# An antibody Fv against the N-terminal strand and nearby loops of Gar1

The surface covered by this Fv ran along the N-terminal stretch of Gar1, from M1 to K8, and took in the P41–F43 loop and the helix residue R85. It mixed exposed hydrophobic side chains with several basic ones. The target was the H/ACA RNA-protein complex protein Gar1 from Fervidicoccus fontis.

Target sequence: MVKVLLKKLGVIEKVATNNLLLVKITDSKNIPNIGNRVLLPDFRGFGKVMDVIGNVNNPYAVIKPFKKEEDLSKYIGQVLLVDERTFTSRKKK

Starting Fv: VH: EVQLVESGPGLVQPSQSLSITCTVSGFSLTDYNVHWVRQSPGKGLEWLGVILKDGAGAYNAAFISRLSITKDNSKSQVFFKMNSLQPNDTAVYYCDRFFDEEKKVGYWGQGTLVTVSA VL: DVLMTQSPLSLPVSLGDQASISCRSSQTVVDSGGEIYLEWYLQKPGQSPKLLIYKASNRAYGVPDRFSGSGSGTDFTLKISRVEAEDLGVYYCFQGAVGYPTFGGGTKLEIK

This is the structural model for those sequences.
């Protein structure tokens, strides 16, 4: 049993409008629930999942950071993590 | 048989970097996370970070600015690198897999002492 | 950070005594699925820590039945019904449920 139950959500790929970030989801079979918190690699809370967009093979999480900042581009390339028990498994129809 | 073995430099000069290699056997690094813990007289046991089976690292906030944990799955090796060491970083450093529910045991390395000269 | 506070810091005993060690967490160590990520370790002189108790109350493989763990939520206890010489050392509680894992400061079990 794993004591630290973290999973890589993905890497921040783009800054979107309205203080949002797009994260390319690494494991397309495990989609985070909307409203779930996302973490930095030092376990600090970073923000929340607002939406999941894109196709089933290339999903993106739309993330709203908790802090409003003027320049979100500094986060491009940043890895975000989630608790692995907060994913919803995608099932085929 | 599961084993983790740390290999480090023993002695490090102040402000230099520490590199420790954890060589694992009896399991695959793609199946299990590997954690790093140190033990010092001043602060006891401290969890430092983990390399996740999916390849992401996660870290104690006090160390993230100077600590990087990586691995090579094909070599069964985990790499611990910490920059800017000071004398209070003197400790025994462990890699470990912690609890295995199936076998009901914890898996810790034997530890490697790292001394940072004053 | 989840702070793990152990008491006492030092516990002098005579062989054959019962010993009781407390661990308190600053927040619950029970996850959303109801699993308890509270462990007890013993570190004997010159050795790495060894797992005694997992999930608060289950003995690890090979641990004698004189060791028992109890508690839930934020309050946990390790008991040793009859202390033997091989039980001397430092006991640590550990949580892996919330944030990054944290250890208690340790309780040294030693002869009076």
């Amino acid at each position: 049993m794993v004591k630290v139950l973290l999973k890589k959500l993905g890497v921040i790929e783009k800054v979107a409008t309205n203080n949002l970030l797009l994260v390319k989801i690494t494991d397309s079979k495990n989609i985070p629930n909307i409203g779930n918190r996302v973490l930095l690699p030092d376990f600090r809370g970073f923000g929340k999942v607002m939406d999941v967009i894109g196709n089933v093979n290339n999903p993106y999480a739309v993330i709203k950071p908790f802090k409003k900042e003027e320049d979100l581009s500094k986060y491009i390339g940043q890895v975000l993590l989630v608790d692995e028990r907060t994913f919803t498994s995608r099932k085929k129809k | 048989e599961v084993q983790l073995v740390e290999s480090g430099p023993g002695l490090v000069q102040p402000s230099q970097s520490l590199s420790i290699t954890c060589t694992v056997s009896g399991f695959s690094l793609t199946d299990y996370n590997v954690h790093w813990v140190r033990q010092s007289p001043g602060k006891g046991l401290e969890w430092l970070g983990v390399i996740l089976k999916d390849g992401a690292g996660a870290y104690n906030a006090a160390f993230i600015s100077r600590l990087s944990i990586t691995k090579d799955n094909s070599k069964s090796q985990v790499f611990f690198k910490m920059n800017s060491l000071q004398p209070n970083d003197t400790a025994v450093y462990y890699c470990d897999r912690f609890f295995d529910e199936e076998k009901k045991v914890g898996y810790w390395g034997q530890g490697t002492l790292v001394t940072v000269s004053a | 950070d989840v702070l793990m506070t152990q008491s006492p810091l030092s516990l002098p005993v005579s062989l054959g005594d019962q010993a009781s060690i407390s661990c308190r967490s600053s927040q619950t160590v029970v996850d959303s699925g109801g699993e308890i990520y509270l462990e007890w370790y013993l570190q004997k002189p010159g050795q790495s820590p060894k797992l005694l108790i997992y999930k608060a109350s289950n003995r690890a493989y090979g641990v004698p039945d004189r060791f028992s763990g109890s508690g839930s939520g934020t309050d946990f206890t390790l008991k040793i019904s009859r202390v033997e010489a091989e039980d001397l050392g430092v006991y640590y509680c550990f949580q892996g449920a919330v944030g990054y894992p944290t250890f208690g400061g340790g309780t040294k079990l030693e002869i009076k």

All structures and binding changes here were computed, and none was measured. H: and L: mark the binder's heavy and light chains, each numbered sequentially, and unprefixed residues belong to the target. Each mutant was built on the current lead and compared with it.

## The CDRs around the target's N-terminus

The first mutant was H:F99->I + L:Y37->Q. H:F99 grazed M1, while L:Y37 lay against M1 and K3. The pair was predicted to make the Fv bind much worse. No reliable binding arrangement emerged, and with two aromatic rings removed together, neither replacement could yet be blamed.

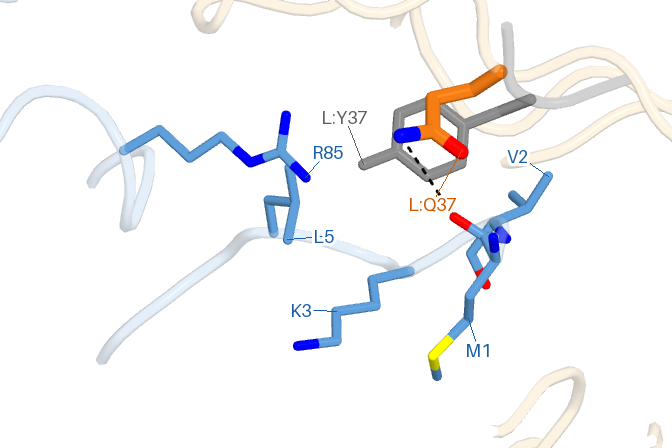
L:Y37->Q near M1, V2, K3, L5 and R85, with the old side chain gray, the new one orange and target residues blue. The close-ups each come from a single predicted structure, whose polar contacts are dashed; the text follows the consensus of the predictions, so the two can differ.

L:G96->Y + L:G99->P changed two CDR-L3 glycines that brushed K3 and F43, respectively. Afterward, the modelled binder held on far more loosely than the current lead, and its position was uncertain. The loop may have needed glycine's small size or backbone freedom at one or both sites.

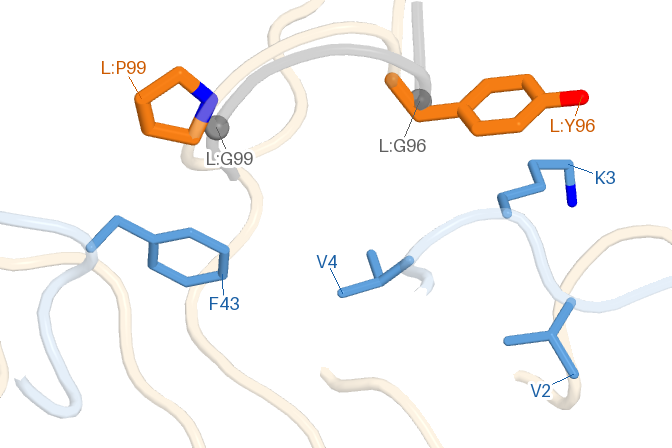
L:G96->Y + L:G99->P overlaid on the lead's pose, with V2, K3, V4 and F43.

H:F99->I then altered the residue grazing M1 on its own. Put simply, the Fv was expected to stick much less tightly. It could not be placed reliably, so this replacement was enough to account for the first mutant's result. The faint contact explained little, though the ring may have supported CDR-H3.

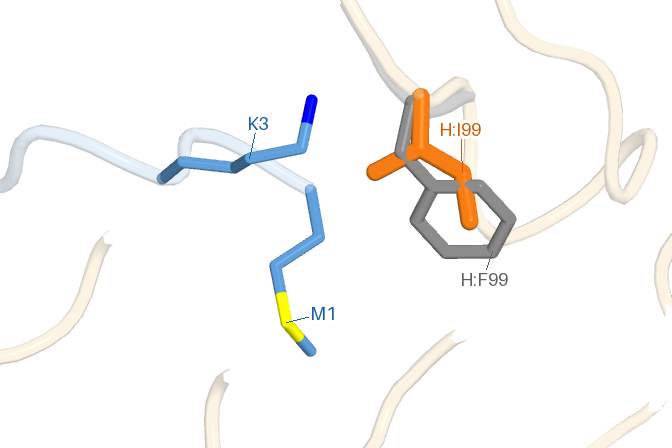
H:F99->I overlaid on the lead's pose, beside M1 and K3.

H:E101->F replaced a CDR-H3 glutamate resting on M1. Here's what it did in the prediction: it lowered affinity sharply. No dependable complex formed. An acid plausibly suited the lysine-rich N-terminus better than a bulky neutral ring did.

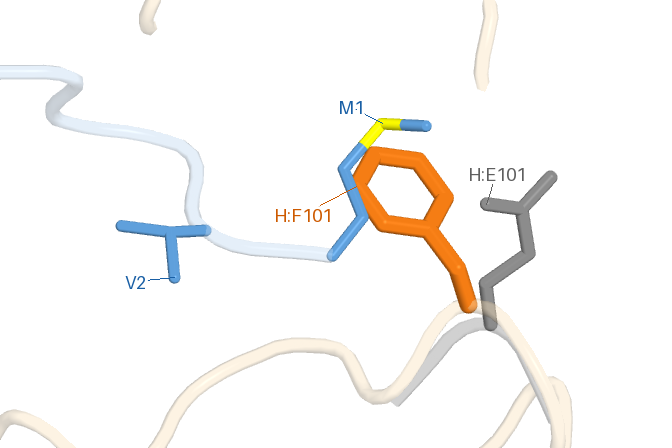
H:E101->F overlaid on the lead's pose, beside M1 and V2.

## CDR-H2 along L6–K8, and the loops facing R85

In H:D54->R + H:F98->P, the aspartate had hydrogen-bonded to the K8 backbone, and the phenylalanine had no stable target contact. The computed outcome for engagement was a large loss, with no clear docking position. Arginine may have been repelled by K7 and K8, or proline may have distorted CDR-H3.

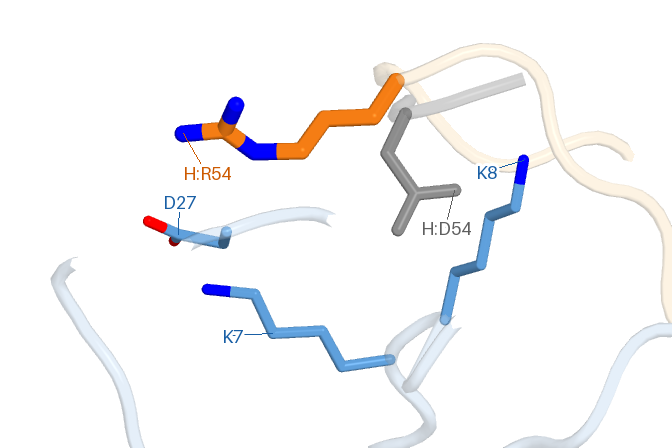
H:D54->R overlaid on the lead's pose, with K7, K8 and D27.

H:L52->F enlarged a leucine that sat against L6. It was predicted to make the Fv bind far worse. The new contacts were unresolved, but the ring may have been too big for this hydrophobic spot.

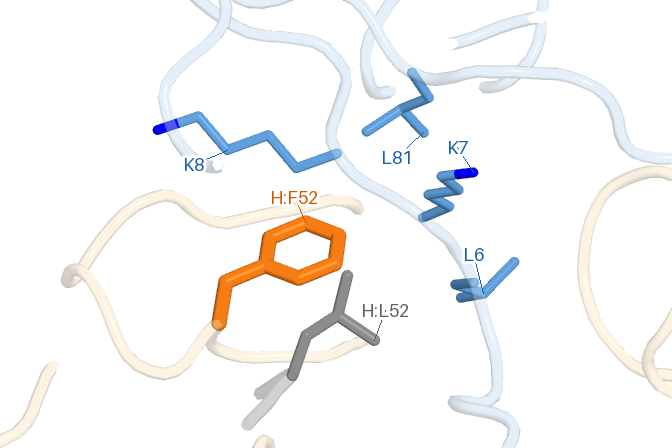
H:L52->F beside L6, K7, K8 and L81.

L:A97->G removed a methyl group from a residue that only skimmed R85. The modelled binder then held on much more loosely than the current lead and found no settled position. The contacts did not explain this, although a further glycine could have made CDR-L3 too flexible.

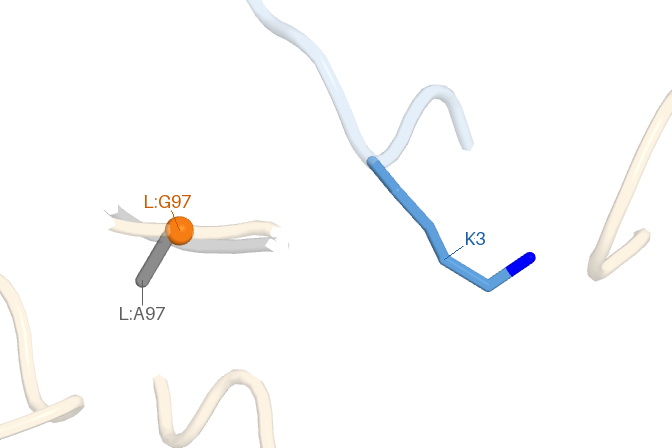
L:A97->G overlaid on the lead's pose, near K3.

H:Y59->F + L:D31->W changed a tyrosine whose backbone hydrogen-bonded to that of P41, and an aspartate salt-bridged to R85. The Fv was expected to stick far less tightly, and no trustworthy arrangement appeared. Phenylalanine can keep a backbone bond, while tryptophan cannot form a salt bridge, which made L:D31->W the likelier, though unisolated, cause.

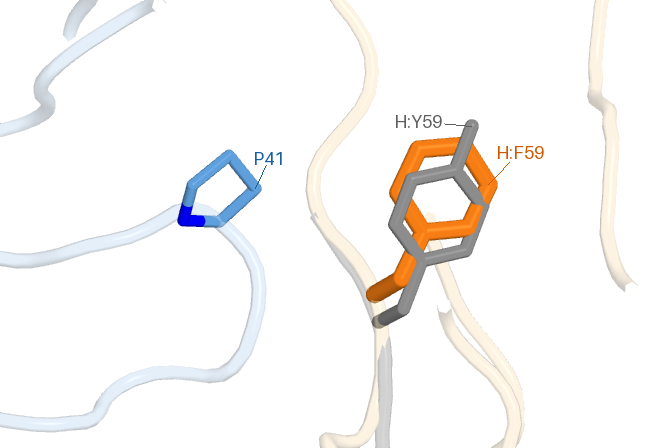
H:Y59->F overlaid on the lead's pose, beside P41.

## CDR-H3 and the light chain around K3, F43 and R85

H:F98->D + L:G33->N changed two residues without a lasting target contact. Together they raised predicted affinity greatly, and this mutant became the current lead. H:D98 lay against K3, and L:N33 lightly touched R85. M1 gained contact with H:H35, H:W47 and H:D96 and left H:E101, while L:Y37 lost K3. An acid near K3 may have helped seat the N-terminus against the heavy chain, but the credit belonged to the pair.

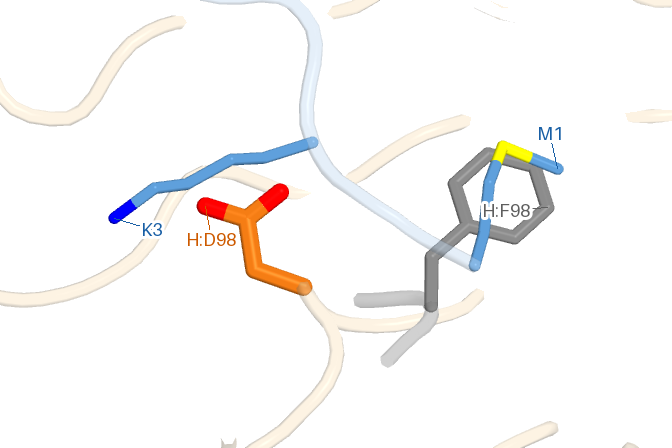
H:F98->D beside M1 and K3, with the earlier binder overlaid on the mutant's pose.

L:Y100->H swapped the CDR-L3 ring that rested on F43. The computed outcome for engagement was essentially no change, so tyrosine was retained. Histidine still met F43, and the L:G96 backbone gained a hydrogen bond to R85. Either flat ring apparently served here.

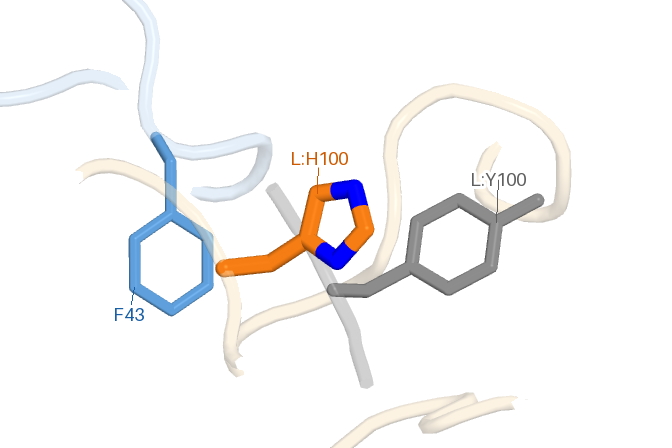
L:Y100->H beside F43.

H:D96->R + L:Y100->D changed the aspartate against M1 and the ring against F43. They were predicted to make the Fv bind much worse, leaving its placement unresolved. Arginine could have been repelled by the positive N-terminus, while aspartate offered F43 no ring and brought a like charge toward D42.

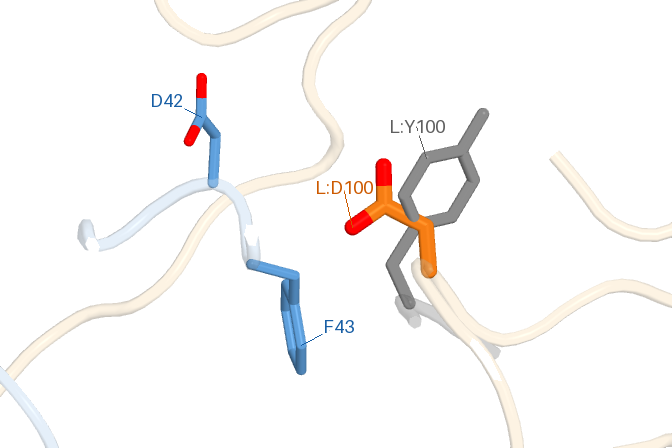
L:Y100->D overlaid on the lead's pose, with D42 and F43.

In H:D98->L + L:Y37->F, the aspartate had contacted K3, and the tyrosine by now lay on V2 and L5. The modelled binder held on more loosely than the current lead, and it shifted on the target. H:L98 only brushed V2, and L:F37 covered M1, V2 and K3. New backbone hydrogen bonds appeared at M1 and K3, but M1 left H:H35, H:W47 and H:D96. Losing the acid, the hydroxyl or both probably unseated it.

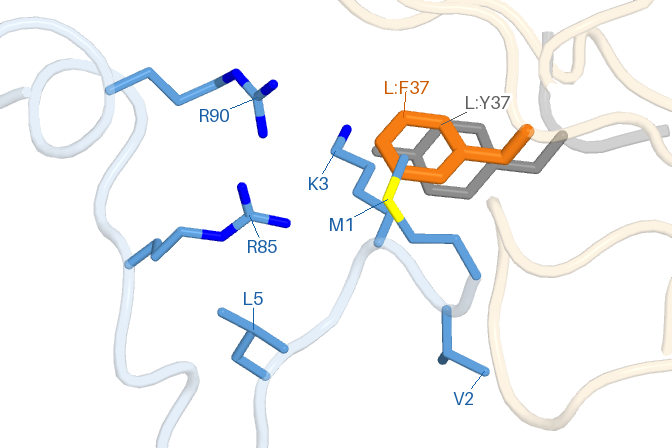
L:Y37->F with M1, V2, K3, L5, R85 and R90.

L:Y37->Q, this time alone, replaced the same tyrosine on V2 and L5. Put simply, the Fv was expected to stick more tightly, and this became the current lead. Glutamine kept the V2 contact while L:D31 took up L5. H:D96 gained a hydrogen bond to the M1 backbone and L:S32 one to D83, although L:Y41 lost its bond to M1 and H:H35 left V4. The slimmer side chain may have let CDR-L1 settle closer. The first mutant had tested it only alongside H:F99->I, in a different background.

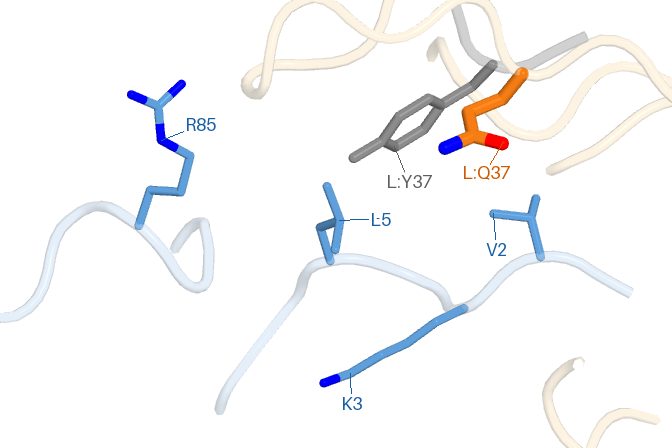
L:Y37->Q with V2, K3, L5 and R85.

## The CDR-H2 and CDR-L1 flanks

In H:Y59->N + L:S32->W, the tyrosine had both leaned on P41 and bonded to its backbone, while the serine had hydrogen-bonded to D83 and, through its backbone, R85. The pair lowered predicted affinity steeply. H:N59 kept only the backbone bond. L:W32 still bonded to R85 and reached T86 but gave up D83, and M1 lost its H:D96 hydrogen bond and H:F99 packing. The new peripheral contacts seemingly could not repay those losses.

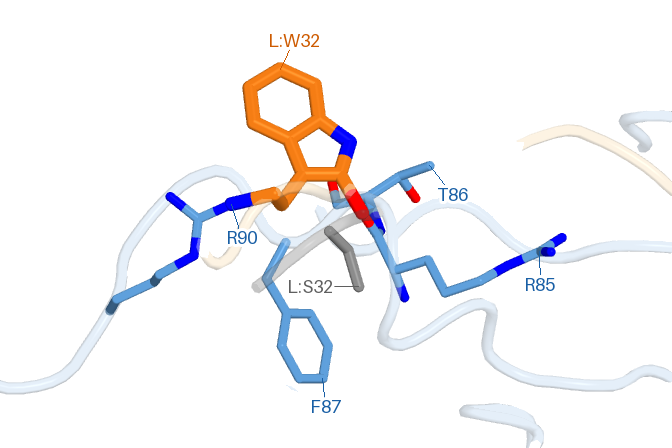
L:S32->W with R85, T86, F87 and R90, with the earlier binder overlaid on the mutant's pose.

H:A56->K + L:N33->S changed an alanine against K8 and an asparagine that now lay along R85 and hydrogen-bonded to it. The computed outcome for engagement was a large loss. H:K56 met P41 and V79 instead of K8, and L:S33 touched R85 without the bond. The H:D96 bond to M1 also vanished, as did H:D54 packing on K8 and L:D31 packing on L5. Repulsion from K8 and serine's shorter reach were both plausible causes.

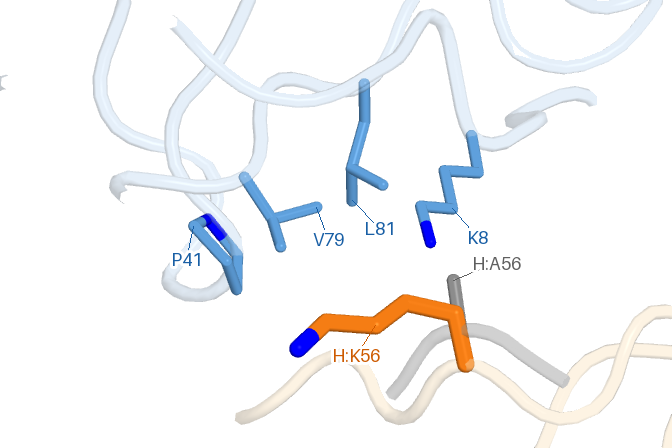
H:A56->K with K8, P41, V79 and L81.

H:L52->I + H:D98->R changed the residues lying on L6 and K3. They were predicted to make the Fv bind far worse, and no credible complex emerged. Arginine beside K3 was the obvious suspect, though isoleucine's branching might also have fitted L6 poorly.

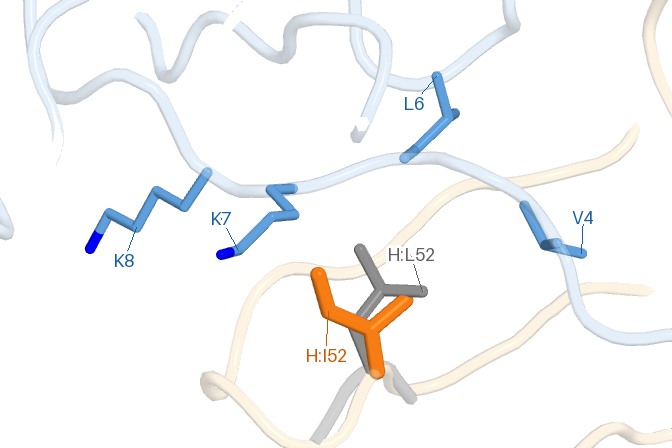
H:L52->I overlaid on the lead's pose, with V4, L6, K7 and K8.

H:D54->K + L:Y100->H changed the aspartate that bonded to and rested on K8, along with the ring on F43. The modelled binder held on far more loosely than the current lead. H:K54 made no lasting target contact, L:H100 stayed on F43, and the H:D96 bond to M1 was lost. Since histidine had been tolerated in an earlier lead, placing lysine near K7 and K8 was the likelier cause.

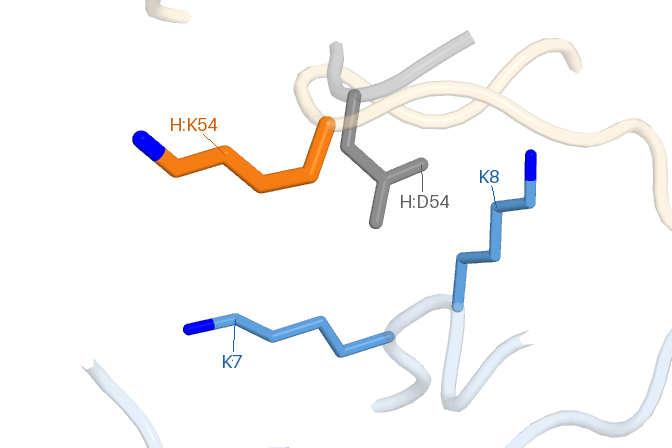
H:D54->K beside K7 and K8.

## What this Gar1 surface wanted

The best design carried H:F98->D + L:G33->N + L:Y37->Q. It had a confidently modelled interface and was predicted to bind far better than the starting Fv.

Final Fv: VH: EVQLVESGPGLVQPSQSLSITCTVSGFSLTDYNVHWVRQSPGKGLEWLGVILKDGAGAYNAAFISRLSITKDNSKSQVFFKMNSLQPNDTAVYYCDRDFDEEKKVGYWGQGTLVTVSA VL: DVLMTQSPLSLPVSLGDQASISCRSSQTVVDSNGEIQLEWYLQKPGQSPKLLIYKASNRAYGVPDRFSGSGSGTDFTLKISRVEAEDLGVYYCFQGAVGYPTFGGGTKLEIK

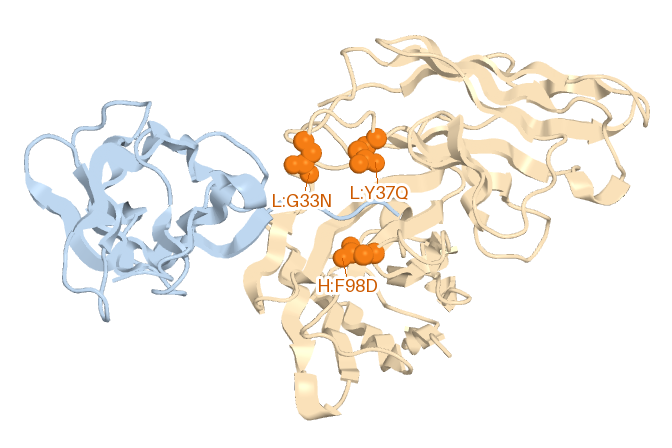
The whole final complex, with Gar1 pale blue, the binder pale orange and side chains that differ from the start as orange spheres.

The predictions favored enclosing M1 among H:H35, H:W47, H:F99, H:W108 and L:F94, with H:D96 and H:F99 bonding to its backbone. They favored acids near the lysines, with H:D98 at K3 and H:D54 at K8. On the light chain, they preferred glutamine at L:37 against V2, with small polar residues L:S32 and L:N33 bonding to D83 and R85. Hydrophobic contacts completed the site: leucine at H:52 on L6, H:Y59 on P41, and tyrosine or histidine at L:100 on F43.

The clearest thing to avoid was added positive charge. Every mutant introducing lysine or arginine was predicted to bind much worse, although each carried a second replacement. The predictions also disfavored phenylalanine at H:52 or H:101, and changes to H:F99 and L:A97 showed that even a residue with only a faint target contact could matter greatly.